# Shaping a nanobody against an 8-oxo-dGTP diphosphatase

The target is an 8-oxo-dGTP diphosphatase from an unclassified Rickettsiales bacterium, or possibly one domain of it. No binder described here has been made or tested; all structures and binding effects are predictions.

Target sequence: MNVAAAILIYNDKILGFKRKPSKNKYTSCKYEFPGGKVKKNEKIQDTLRREIKEELDLDLGKTTLFFQNDYTYPEFSVSLHFYISRLNKLNFSLKEHIEFKTLEVKDLRTVDWLLADYPVIKYIEGNTSLLKELI

Starting nanobody: QVQLVESGGGLVQAGGSLRLSCAASRSVSRIWVQGWYRQAPGKQRELVADIYSNGVTVYADSVKGRFTIARDNAKNTAYLQMNSLKPEDTAVYYCNALYMDDEPEDLWGQGTQVTVSS

Modelled complex:
């Protein structure tokens, strides 16, 4: 299964989005980078734009592949494709999430992320210079 | 419980080389990132190099081109080849791994002294 996710940057801070409560202990109330499953015959960047529009009512500008990794849950495996995109303003709507935060890199570990996002969190922490160059 | 077993290090003259080793105490598939941080006296711990399970590597700017990280996935062992060593590389080098079961956990080795004499 392939997933596209957006690392949204605003004023050099990283946006995290808190998921709604649910019965799934792995996802309930965890922070995430918004995105979703790639549909059959859909290009990954088209998935990204569709999911972000659905979840945030936001039209993304330029997107750049930043990081990719695989993660295995007990029931399935996922290939995660993280794209970075800069926002000039916070003019989106939370259509599926209950809150968002703008976080400095040093503060990323102050919230609980989806487990599958921790490799990219560690990648961000180790690549702050590259992150600034790409945005 | 997974532990990181470190080896290598020591005293070397400037321009010399050292190779650090970091092995997981048992073979596990839940180590997603493995690498080294270092801490010199009076300074904060800083990332030196990481290697990800997908083969991506990250290096601090100060070591790019001189240090090479690699991993033997069958042995859950990472290696840091340190070439063209400088006195500024003198530090305690800590192996680190991102281990993920139900929760993320940073595993740390006990540290290995690297001393580069001028």
């Amino acid at each position: 299964m392939n997933v596209a996710a957006a690392i949204l940057i605003y004023n050099d801070k990283i946006l995290g989005f808190k998921r709604k409560p649910s019965k799934n202990k792995y996802t309930s109330c965890k922070y995430e980078f918004p995105g979703g499953k790639v549909k059959k015959n859909e290009k990954i960047q088209d998935t990204l734009r569709r999911e972000i529009k659905e979840e945030l009512d936001l039209d993304l500008g330029k997107t750049t592949l930043f990081f990719q990794n695989d993660y295995t849950y007990p029931e399935f495996s996922v290939s995660l494709h993280f794209y970075i995109s800069r926002l000039n303003k916070l003019n989106f709507s939370l259509k599926e999430h209950i809150e968002f935060k703008t976080l400095e890199v040093k503060d990323l570990r102050t919230v609980d992320w989806l487990l599958a996002d921790y490799p990219v969190i560690k990648y961000i922490e180790g690549n702050t210079s590259l992150l600034k160059e790409l945005i | 419980q997974v532990q990181l077993v470190e080896s290598g290090g020591g005293l070397v003259q400037a321009g010399g080389s050292l190779r650090l080793s970091c092995a997981a105490s048992r073979s596990v598939s839940r180590i997603w990132v493995q690498g080294w941080y270092r801490q010199a006296p009076g300074k904060q711990r800083e990332l030196v190099a990481d290697i990800y399970s997908n083969g991506v590597t990250v290096y601090a700017d100060s070591v790019k081109g001189r240090f090479t990280i690699a991993r033997d996935n069958a042995k859950n062992t990472a290696y840091l080849q340190m070439n063209s060593l400088k006195p500024e590389d003198t530090a305690v080098y800590y192996c680190n791994a991102l281990y993920m079961d139900d929760e993320p956990e940073d595993l740390w080795g006990q540290g290995t002294q690297v001393t580069v004499s001028s």

Numbering runs sequentially along each chain, not by an antibody scheme. The target site combines a strand carrying Phe67, Gln68 and Tyr71 with a helical surface carrying Arg109, Leu115, Tyr118, Pro119, Lys122 and Tyr123. The nanobody meets it mainly through its three binding loops, CDR1, CDR2 and CDR3.

Every mutation is in the binder. Each mutant is built from, and compared with, the best design so far, which we call the reference.

## 1. Val33→Phe + Asn54→Phe

According to the structural model, Val33→Phe + Asn54→Phe greatly decreases binding. In the reference, CDR1's Val33 lies against target Lys122, and CDR2's Asn54 hydrogen-bonds to the backbone of target Gln68. The mutant cannot be placed reliably. A phenylalanine side chain cannot make that bond, and either ring may crowd the interface.

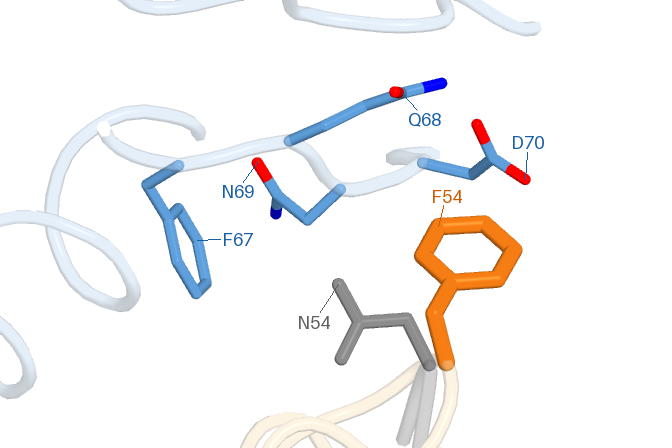
Asn54→Phe overlaid on the reference pose, with the old side chain gray, the new one orange, and target Phe67, Gln68, Asn69 and Asp70 blue. Throughout, dashed lines are the polar contacts of just the one model drawn; only those that persist from model to model count as bonds in the text.

## 2. Arg30→Met + Pro104→Lys

Arg30→Met + Pro104→Lys is predicted to weaken binding sharply. Arg30 in CDR1 hydrogen-bonds to the backbone of target Thr72, while Pro104 in CDR3 rests on target Leu115 and Tyr118. No dependable bound structure emerges for the mutant. Plausibly, methionine forfeits the bond and lysine brings charge and flexibility to a nonpolar contact.

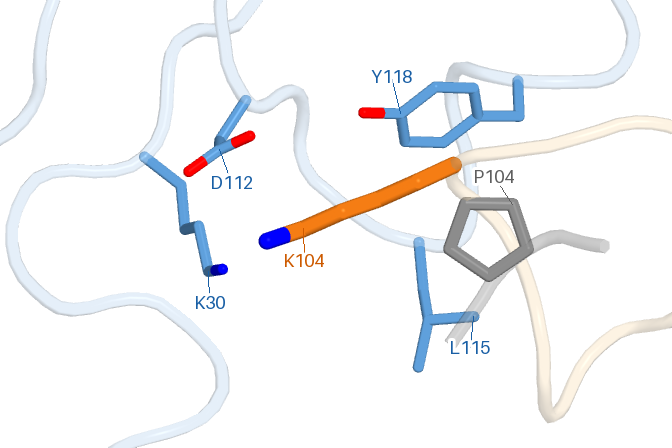
Pro104→Lys with target Lys30, Asp112, Leu115 and Tyr118.

## 3. Glu103→Met + Asp106→Ala

As a variant of the reference, Glu103→Met + Asp106→Ala is a much weaker predicted binder. In CDR3, Glu103 only grazes target Leu115, but Asp106 forms a salt bridge with target Arg109. The mutant's placement is uncertain. Losing the charge pair is the likelier cause, although neither mutation is tested alone.

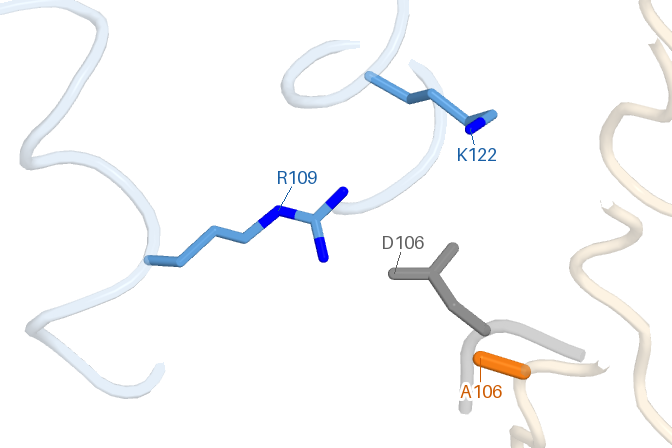
Asp106→Ala overlaid on the reference pose, with target Arg109 and Lys122.

## 4. Met100→Arg + Asp102→Tyr

With Met100→Arg + Asp102→Tyr, the binder is expected to grip the target worse. CDR3's Met100 nestles among target Tyr71, Leu115, Tyr118 and Pro119, and nearby Asp102 brushes target Tyr26 and Leu115. The new contacts are unresolved, but arginine's charge probably suits this hydrophobic patch poorly, since burying it means stripping away water.

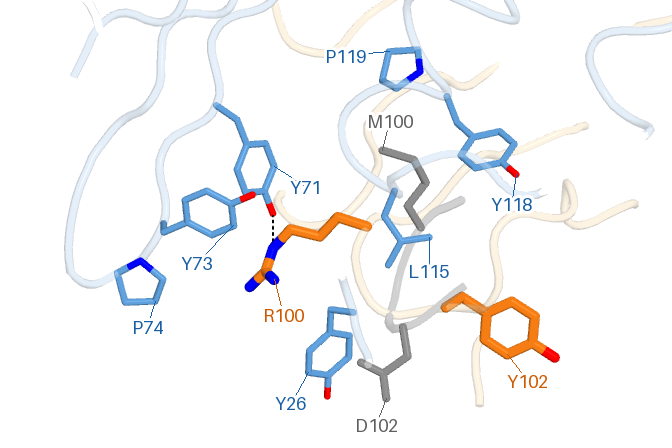
Met100→Arg + Asp102→Tyr with target residues including Tyr26, Tyr71, Leu115 and Tyr118.

## 5. Trp32→Leu + Pro104→Tyr

Relative to the reference, Trp32→Leu + Pro104→Tyr seems, in the model, to strongly disfavor complex formation. CDR1's Trp32 spreads over target Asp70, Tyr71 and Pro119. With no trustworthy mutant pose, we can only infer that leucine lacks a useful flat face, or that tyrosine fits badly where the compact proline meets target Leu115 and Tyr118.

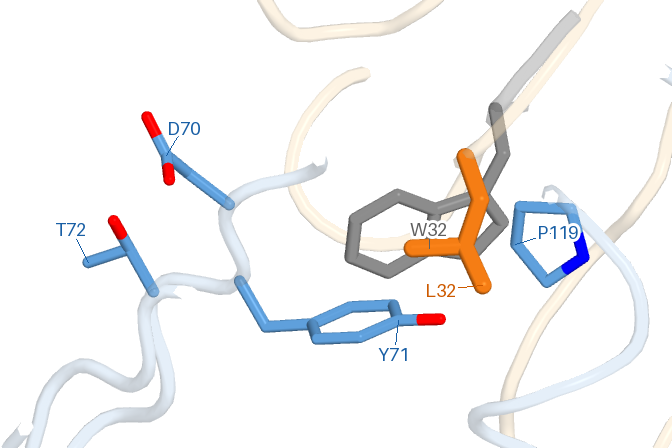
Trp32→Leu with target Asp70, Tyr71, Thr72 and Pro119.

## 6. Val28→Ile + Val56→Gly

Under Val28→Ile + Val56→Gly, predicted affinity goes down steeply. Val28 in CDR1 makes no lasting contact, whereas Val56 in CDR2 leans on target Tyr123. The mutant finds no convincing position. Glycine removes a nonpolar side chain and may loosen the loop, though an indirect effect of the isoleucine remains possible.

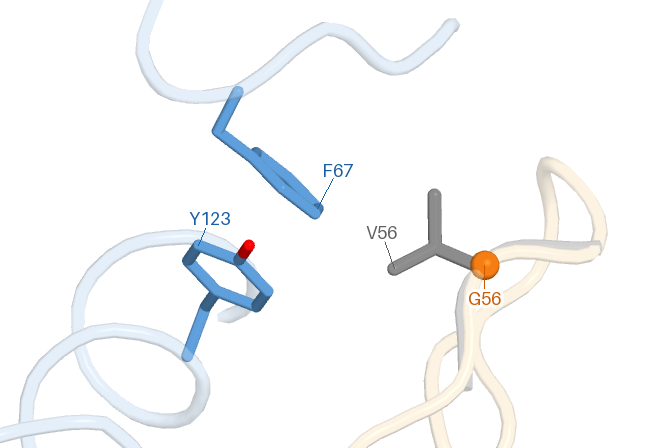
Val56→Gly overlaid on the reference pose, with target Phe67 and Tyr123.

## 7. Trp32→Tyr + Asp101→Glu

According to the structural model, Trp32→Tyr + Asp101→Glu greatly increases binding. Tyr32 keeps tryptophan's contacts with target Tyr71 and Pro119 but gives up Asp70. In CDR3, Asp101 skims target Tyr71 and Leu115, and Glu101 only Leu115. A smaller aromatic ring may fit more easily, but the contacts do not explain so large a gain. This mutant becomes the reference.

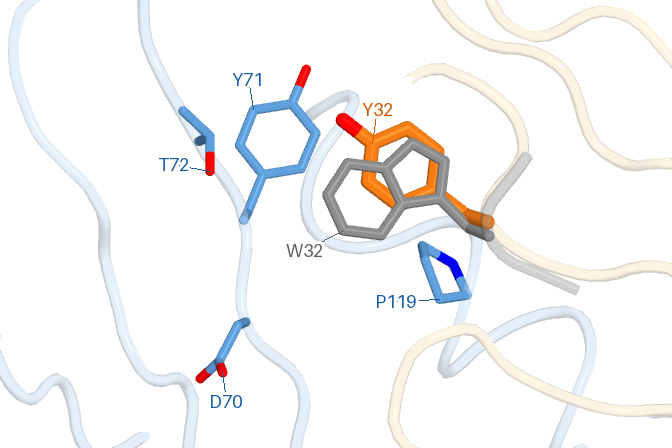
Trp32→Tyr with target Asp70, Tyr71, Thr72 and Pro119.

## 8. Glu103→Arg + Pro104→Val

Glu103→Arg + Pro104→Val weakens predicted binding. Arginine, like glutamate, only grazes target Leu115. Valine keeps proline's contact with target Tyr118 but loses Leu115, and binder Asp50 gains a salt bridge with target Lys122. The charge reversal or the altered loop packing may outweigh that gain. The reference stands.

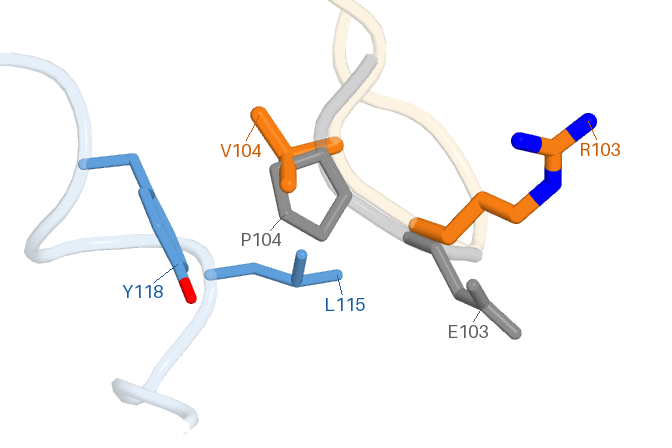
Glu103→Arg + Pro104→Val with target Leu115 and Tyr118.

## 9. Tyr52→Phe + Ser53→Thr

As a variant of the reference, Tyr52→Phe + Ser53→Thr is a stronger predicted binder. CDR2's Tyr52 lies against target Phe67 and Tyr123 and hydrogen-bonds to the backbone of Lys122 and Tyr123. Phe52 loses those bonds but packs against target Phe67, Pro119, Lys122 and Tyr123, suggesting that a wholly nonpolar ring settles in better. Thr53 drops serine's faint contact with target Asn69.

Elsewhere, binder Asp50 gains a salt bridge with target Lys122, binder Val58 reaches target Gly126, and binder Pro104 leaves target Leu115. Credit belongs to the pair of mutations, and both enter the reference.

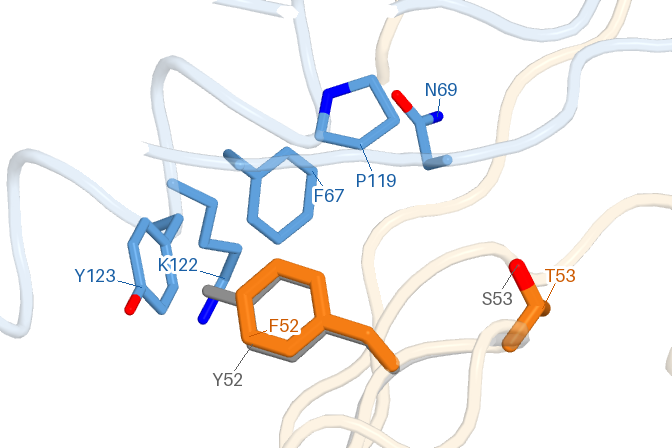
Tyr52→Phe + Ser53→Thr with target Phe67, Asn69, Pro119, Lys122 and Tyr123.

## 10. Gln34→Met + Pro104→Val

With Gln34→Met + Pro104→Val, the modelled binder grips the target about the same. Neither residue at CDR1 position 34 holds a contact, and valine takes proline's place against target Tyr118. Binder Asn96 loses its hydrogen bond to target Lys122, and binder Leu98 its contact with target Pro119, without evident net cost. Valine seems tolerable here, but neither mutation is kept.

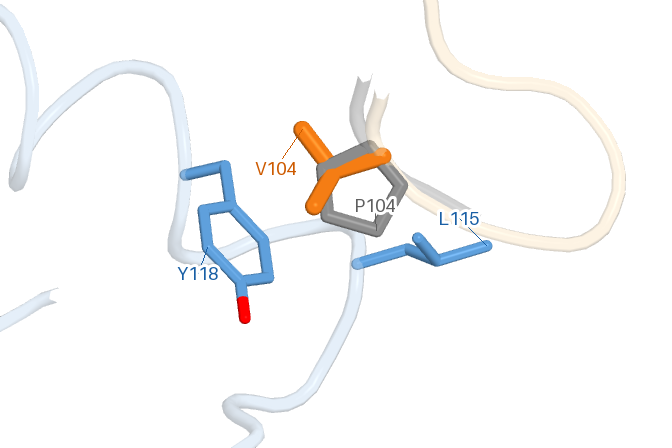
Pro104→Val with target Leu115 and Tyr118.

## 11. Phe52→Leu + Asp102→Val

Relative to the reference, Phe52→Leu + Asp102→Val is predicted to strongly disfavor complex formation. In the reference, Phe52 sits against target Phe67, Pro119, Lys122 and Tyr123, and Asp102 now hydrogen-bonds to target Tyr26. The mutant's binding mode is unclear. Leucine may underfill the ring's space, and valine's side chain cannot hydrogen-bond.

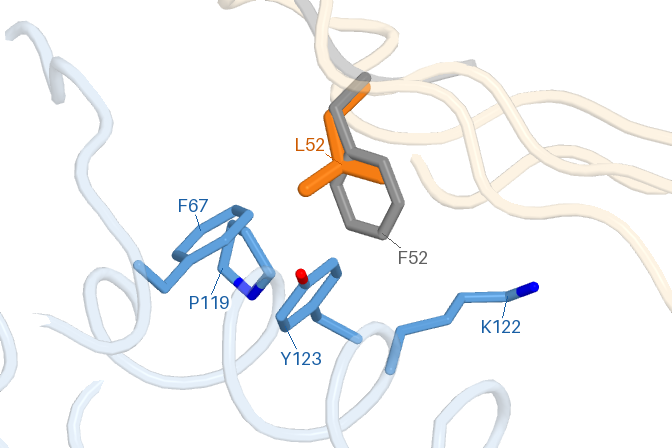
Phe52→Leu overlaid on the reference pose, with target Phe67, Pro119, Lys122 and Tyr123.

## 12. Glu101→Leu + Pro104→Ser

Under Glu101→Leu + Pro104→Ser, computed affinity drops sharply. Glu101 only brushes target Leu115, and Pro104 rests on target Tyr118, yet the mutant cannot be positioned with confidence. Such modest contacts hardly explain the loss. Removing a charge and a rigid proline may change the shape of CDR3.

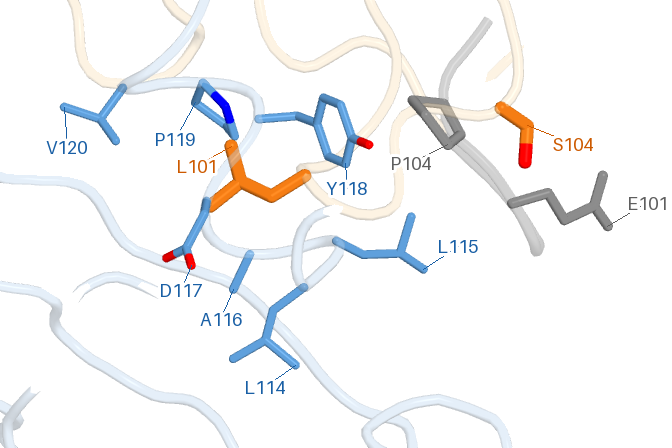
Glu101→Leu + Pro104→Ser overlaid on the reference pose, with target residues Leu114 through Val120.

## 13. Met100→Trp + Glu101→Gly

According to the structural model, Met100→Trp + Glu101→Gly greatly decreases binding. Flexible Met100 fits against target Leu115, Tyr118 and Pro119, with binder Glu101 at the edge of that patch. No reliable complex results for the mutant. Tryptophan may be too bulky despite being hydrophobic, and glycine may make the loop too mobile.

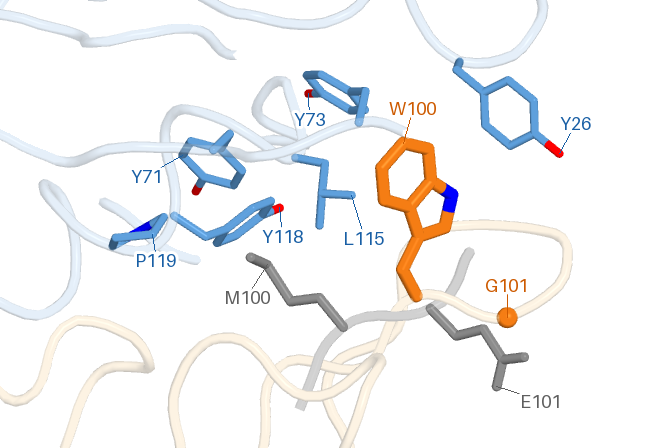
Met100→Trp + Glu101→Gly with target residues including Tyr71, Leu115, Tyr118 and Pro119.

## 14. Phe52→Ile + Asp102→Ile

Phe52→Ile + Asp102→Ile is expected to weaken binding severely. As in mutant 11, aliphatic side chains replace both the ring beside target Phe67 and Tyr123 and the hydrogen-bond partner of target Tyr26, and the pose is again uncertain. Because the same positions change together, we still cannot separate their effects.

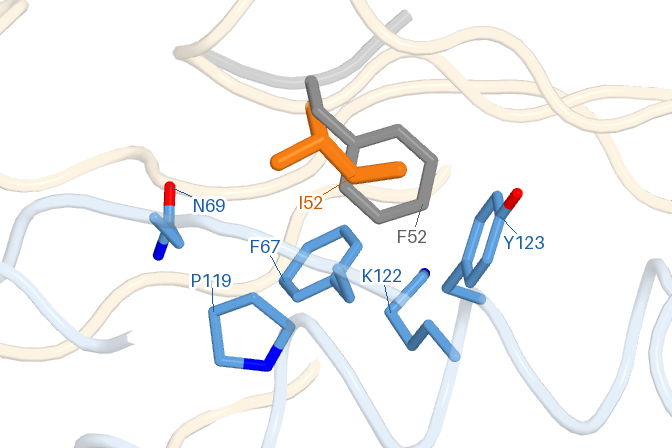
Phe52→Ile with target Phe67, Asn69, Pro119, Lys122 and Tyr123.

## 15. Val33→Gly + Phe52→Tyr

As a variant of the reference, Val33→Gly + Phe52→Tyr is a far weaker predicted binder. Glycine scarcely reaches target Lys122, where valine packs. Tyr52 regains a hydrogen bond to the backbone of target Tyr123 but loses Pro119. Binder Pro104 recovers target Leu115, while framework Tyr37 loses its hydrogen bond to target Lys122 and binder Val58 leaves target Gly126. The gains apparently fail to offset the looser enclosure of the lysine and its neighbors.

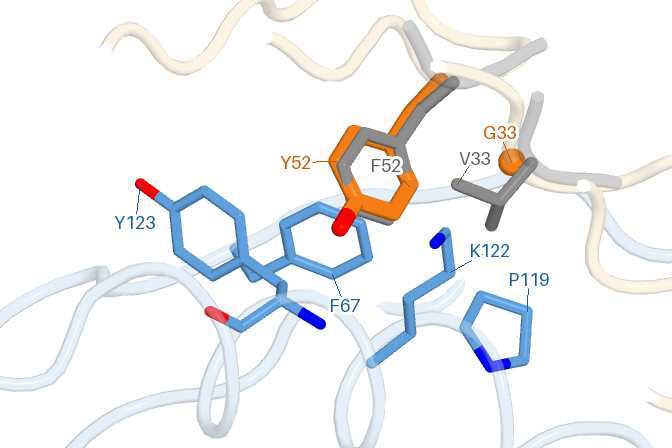
Val33→Gly + Phe52→Tyr with target Phe67, Pro119, Lys122 and Tyr123.

## 16. Tyr32→Arg + Phe52→Leu

With Tyr32→Arg + Phe52→Leu, the binder is predicted to grip the target much worse. It gives up the ring against target Tyr71 and the ring against target Phe67 and Tyr123, and no credible arrangement replaces them. This fits a preference for aromatic residues at both positions without isolating either.

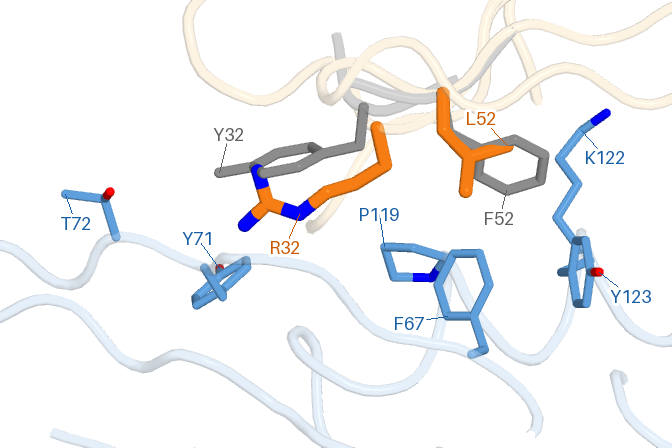
Tyr32→Arg + Phe52→Leu overlaid on the reference pose, with target residues including Phe67, Tyr71, Pro119 and Tyr123.

## 17. Val33→Ser + Met100→Val

Relative to the reference, Val33→Ser + Met100→Val seems to leave modelled complex formation about unchanged. Serine only skims target Lys122, and Val100 keeps target Leu115 but loses Tyr118 and Pro119.

The binder also shifts. Its Tyr32 leaves target Tyr71 to lie against Leu115 and hydrogen-bond to that residue's backbone. Its Tyr37 switches hydrogen-bond partner from target Lys122 to Arg109, and its Phe52 loses target Phe67. The new contacts may compensate for the old ones. The reference stays.

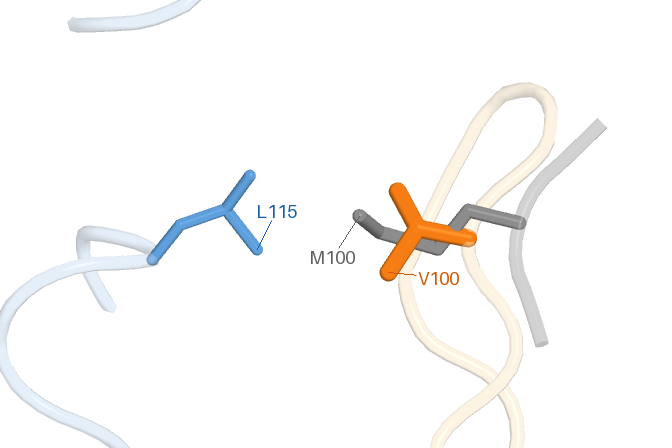
Met100→Val beside target Leu115, with the reference binder overlaid on the new pose.

## 18. Val56→Tyr + Pro104→Tyr

Under Val56→Tyr + Pro104→Tyr, predicted affinity goes down sharply. Tyr56 keeps target Tyr123 and adds Phe67, while Tyr104 still meets target Tyr118. However, binder Val58 loses target Asn127, and binder Asp102 loses its hydrogen bond to target Tyr26. The larger rings may displace neighboring parts of their loops.

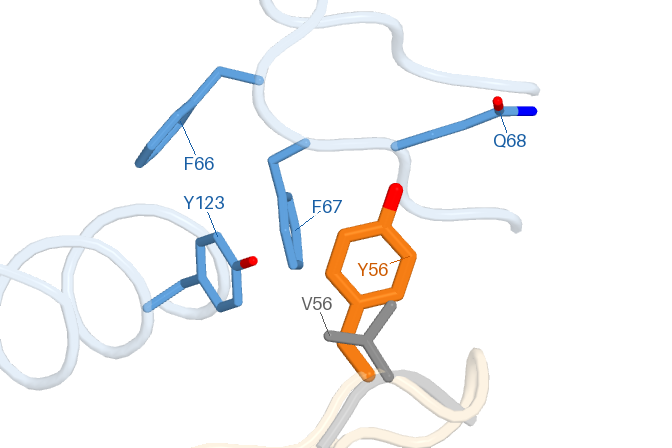
Val56→Tyr with target Phe66, Phe67, Gln68 and Tyr123.

## What the target asks of a binder

The best design is mutant 9, which carries Trp32→Tyr + Tyr52→Phe + Ser53→Thr + Asp101→Glu. It is predicted to bind far better than the starting nanobody, and its interface is modelled with confidence.

Final sequence: QVQLVESGGGLVQAGGSLRLSCAASRSVSRIYVQGWYRQAPGKQRELVADIFTNGVTVYADSVKGRFTIARDNAKNTAYLQMNSLKPEDTAVYYCNALYMEDEPEDLWGQGTQVTVSS

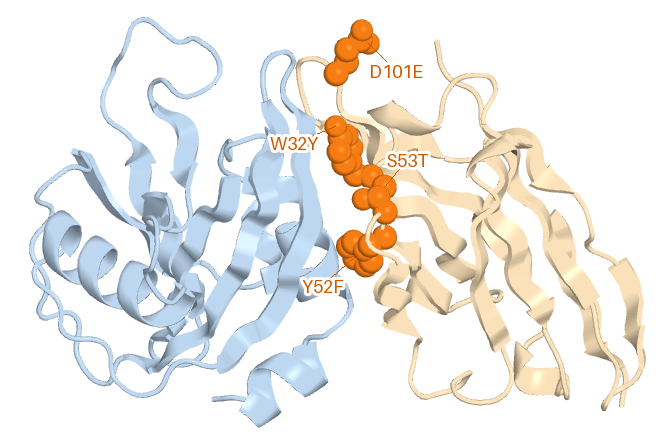
The final complex, with the target pale blue, the binder pale orange, and side chains that differ from the start as orange spheres.

Because every mutant changes two positions, single-residue preferences remain inferences. The predictions favor medium-sized aromatic rings at binder positions 32 and 52: tyrosine against target Tyr71, and phenylalanine among target Phe67, Pro119, Lys122 and Tyr123. Moderate nonpolar side chains extend this surface, with binder Val56 and Val58 on target Tyr123, and binder Leu98, Met100 and Pro104 around target Tyr118.

The favored design also supplies polar partners. Binder Tyr37, Asp50 and Asn96 engage target Lys122, with binder Val33 packed alongside. Binder Asp106 pairs with target Arg109, binder Asp102 with target Tyr26, and binder Asn54 with the backbone of target Gln68.

The predictions argue against large rings at binder positions 33, 54, 56, 100 and 104, glycine at 33, 56 and 101, aliphatic residues at 32 and 52, positive charge at 32 or along the CDR3 tip, and loss of the aspartates at 102 and 106. Some compact substitutions appear tolerated, namely valine at 104 in one pairing and serine at 33 together with valine at 100, but they bring no predicted gain.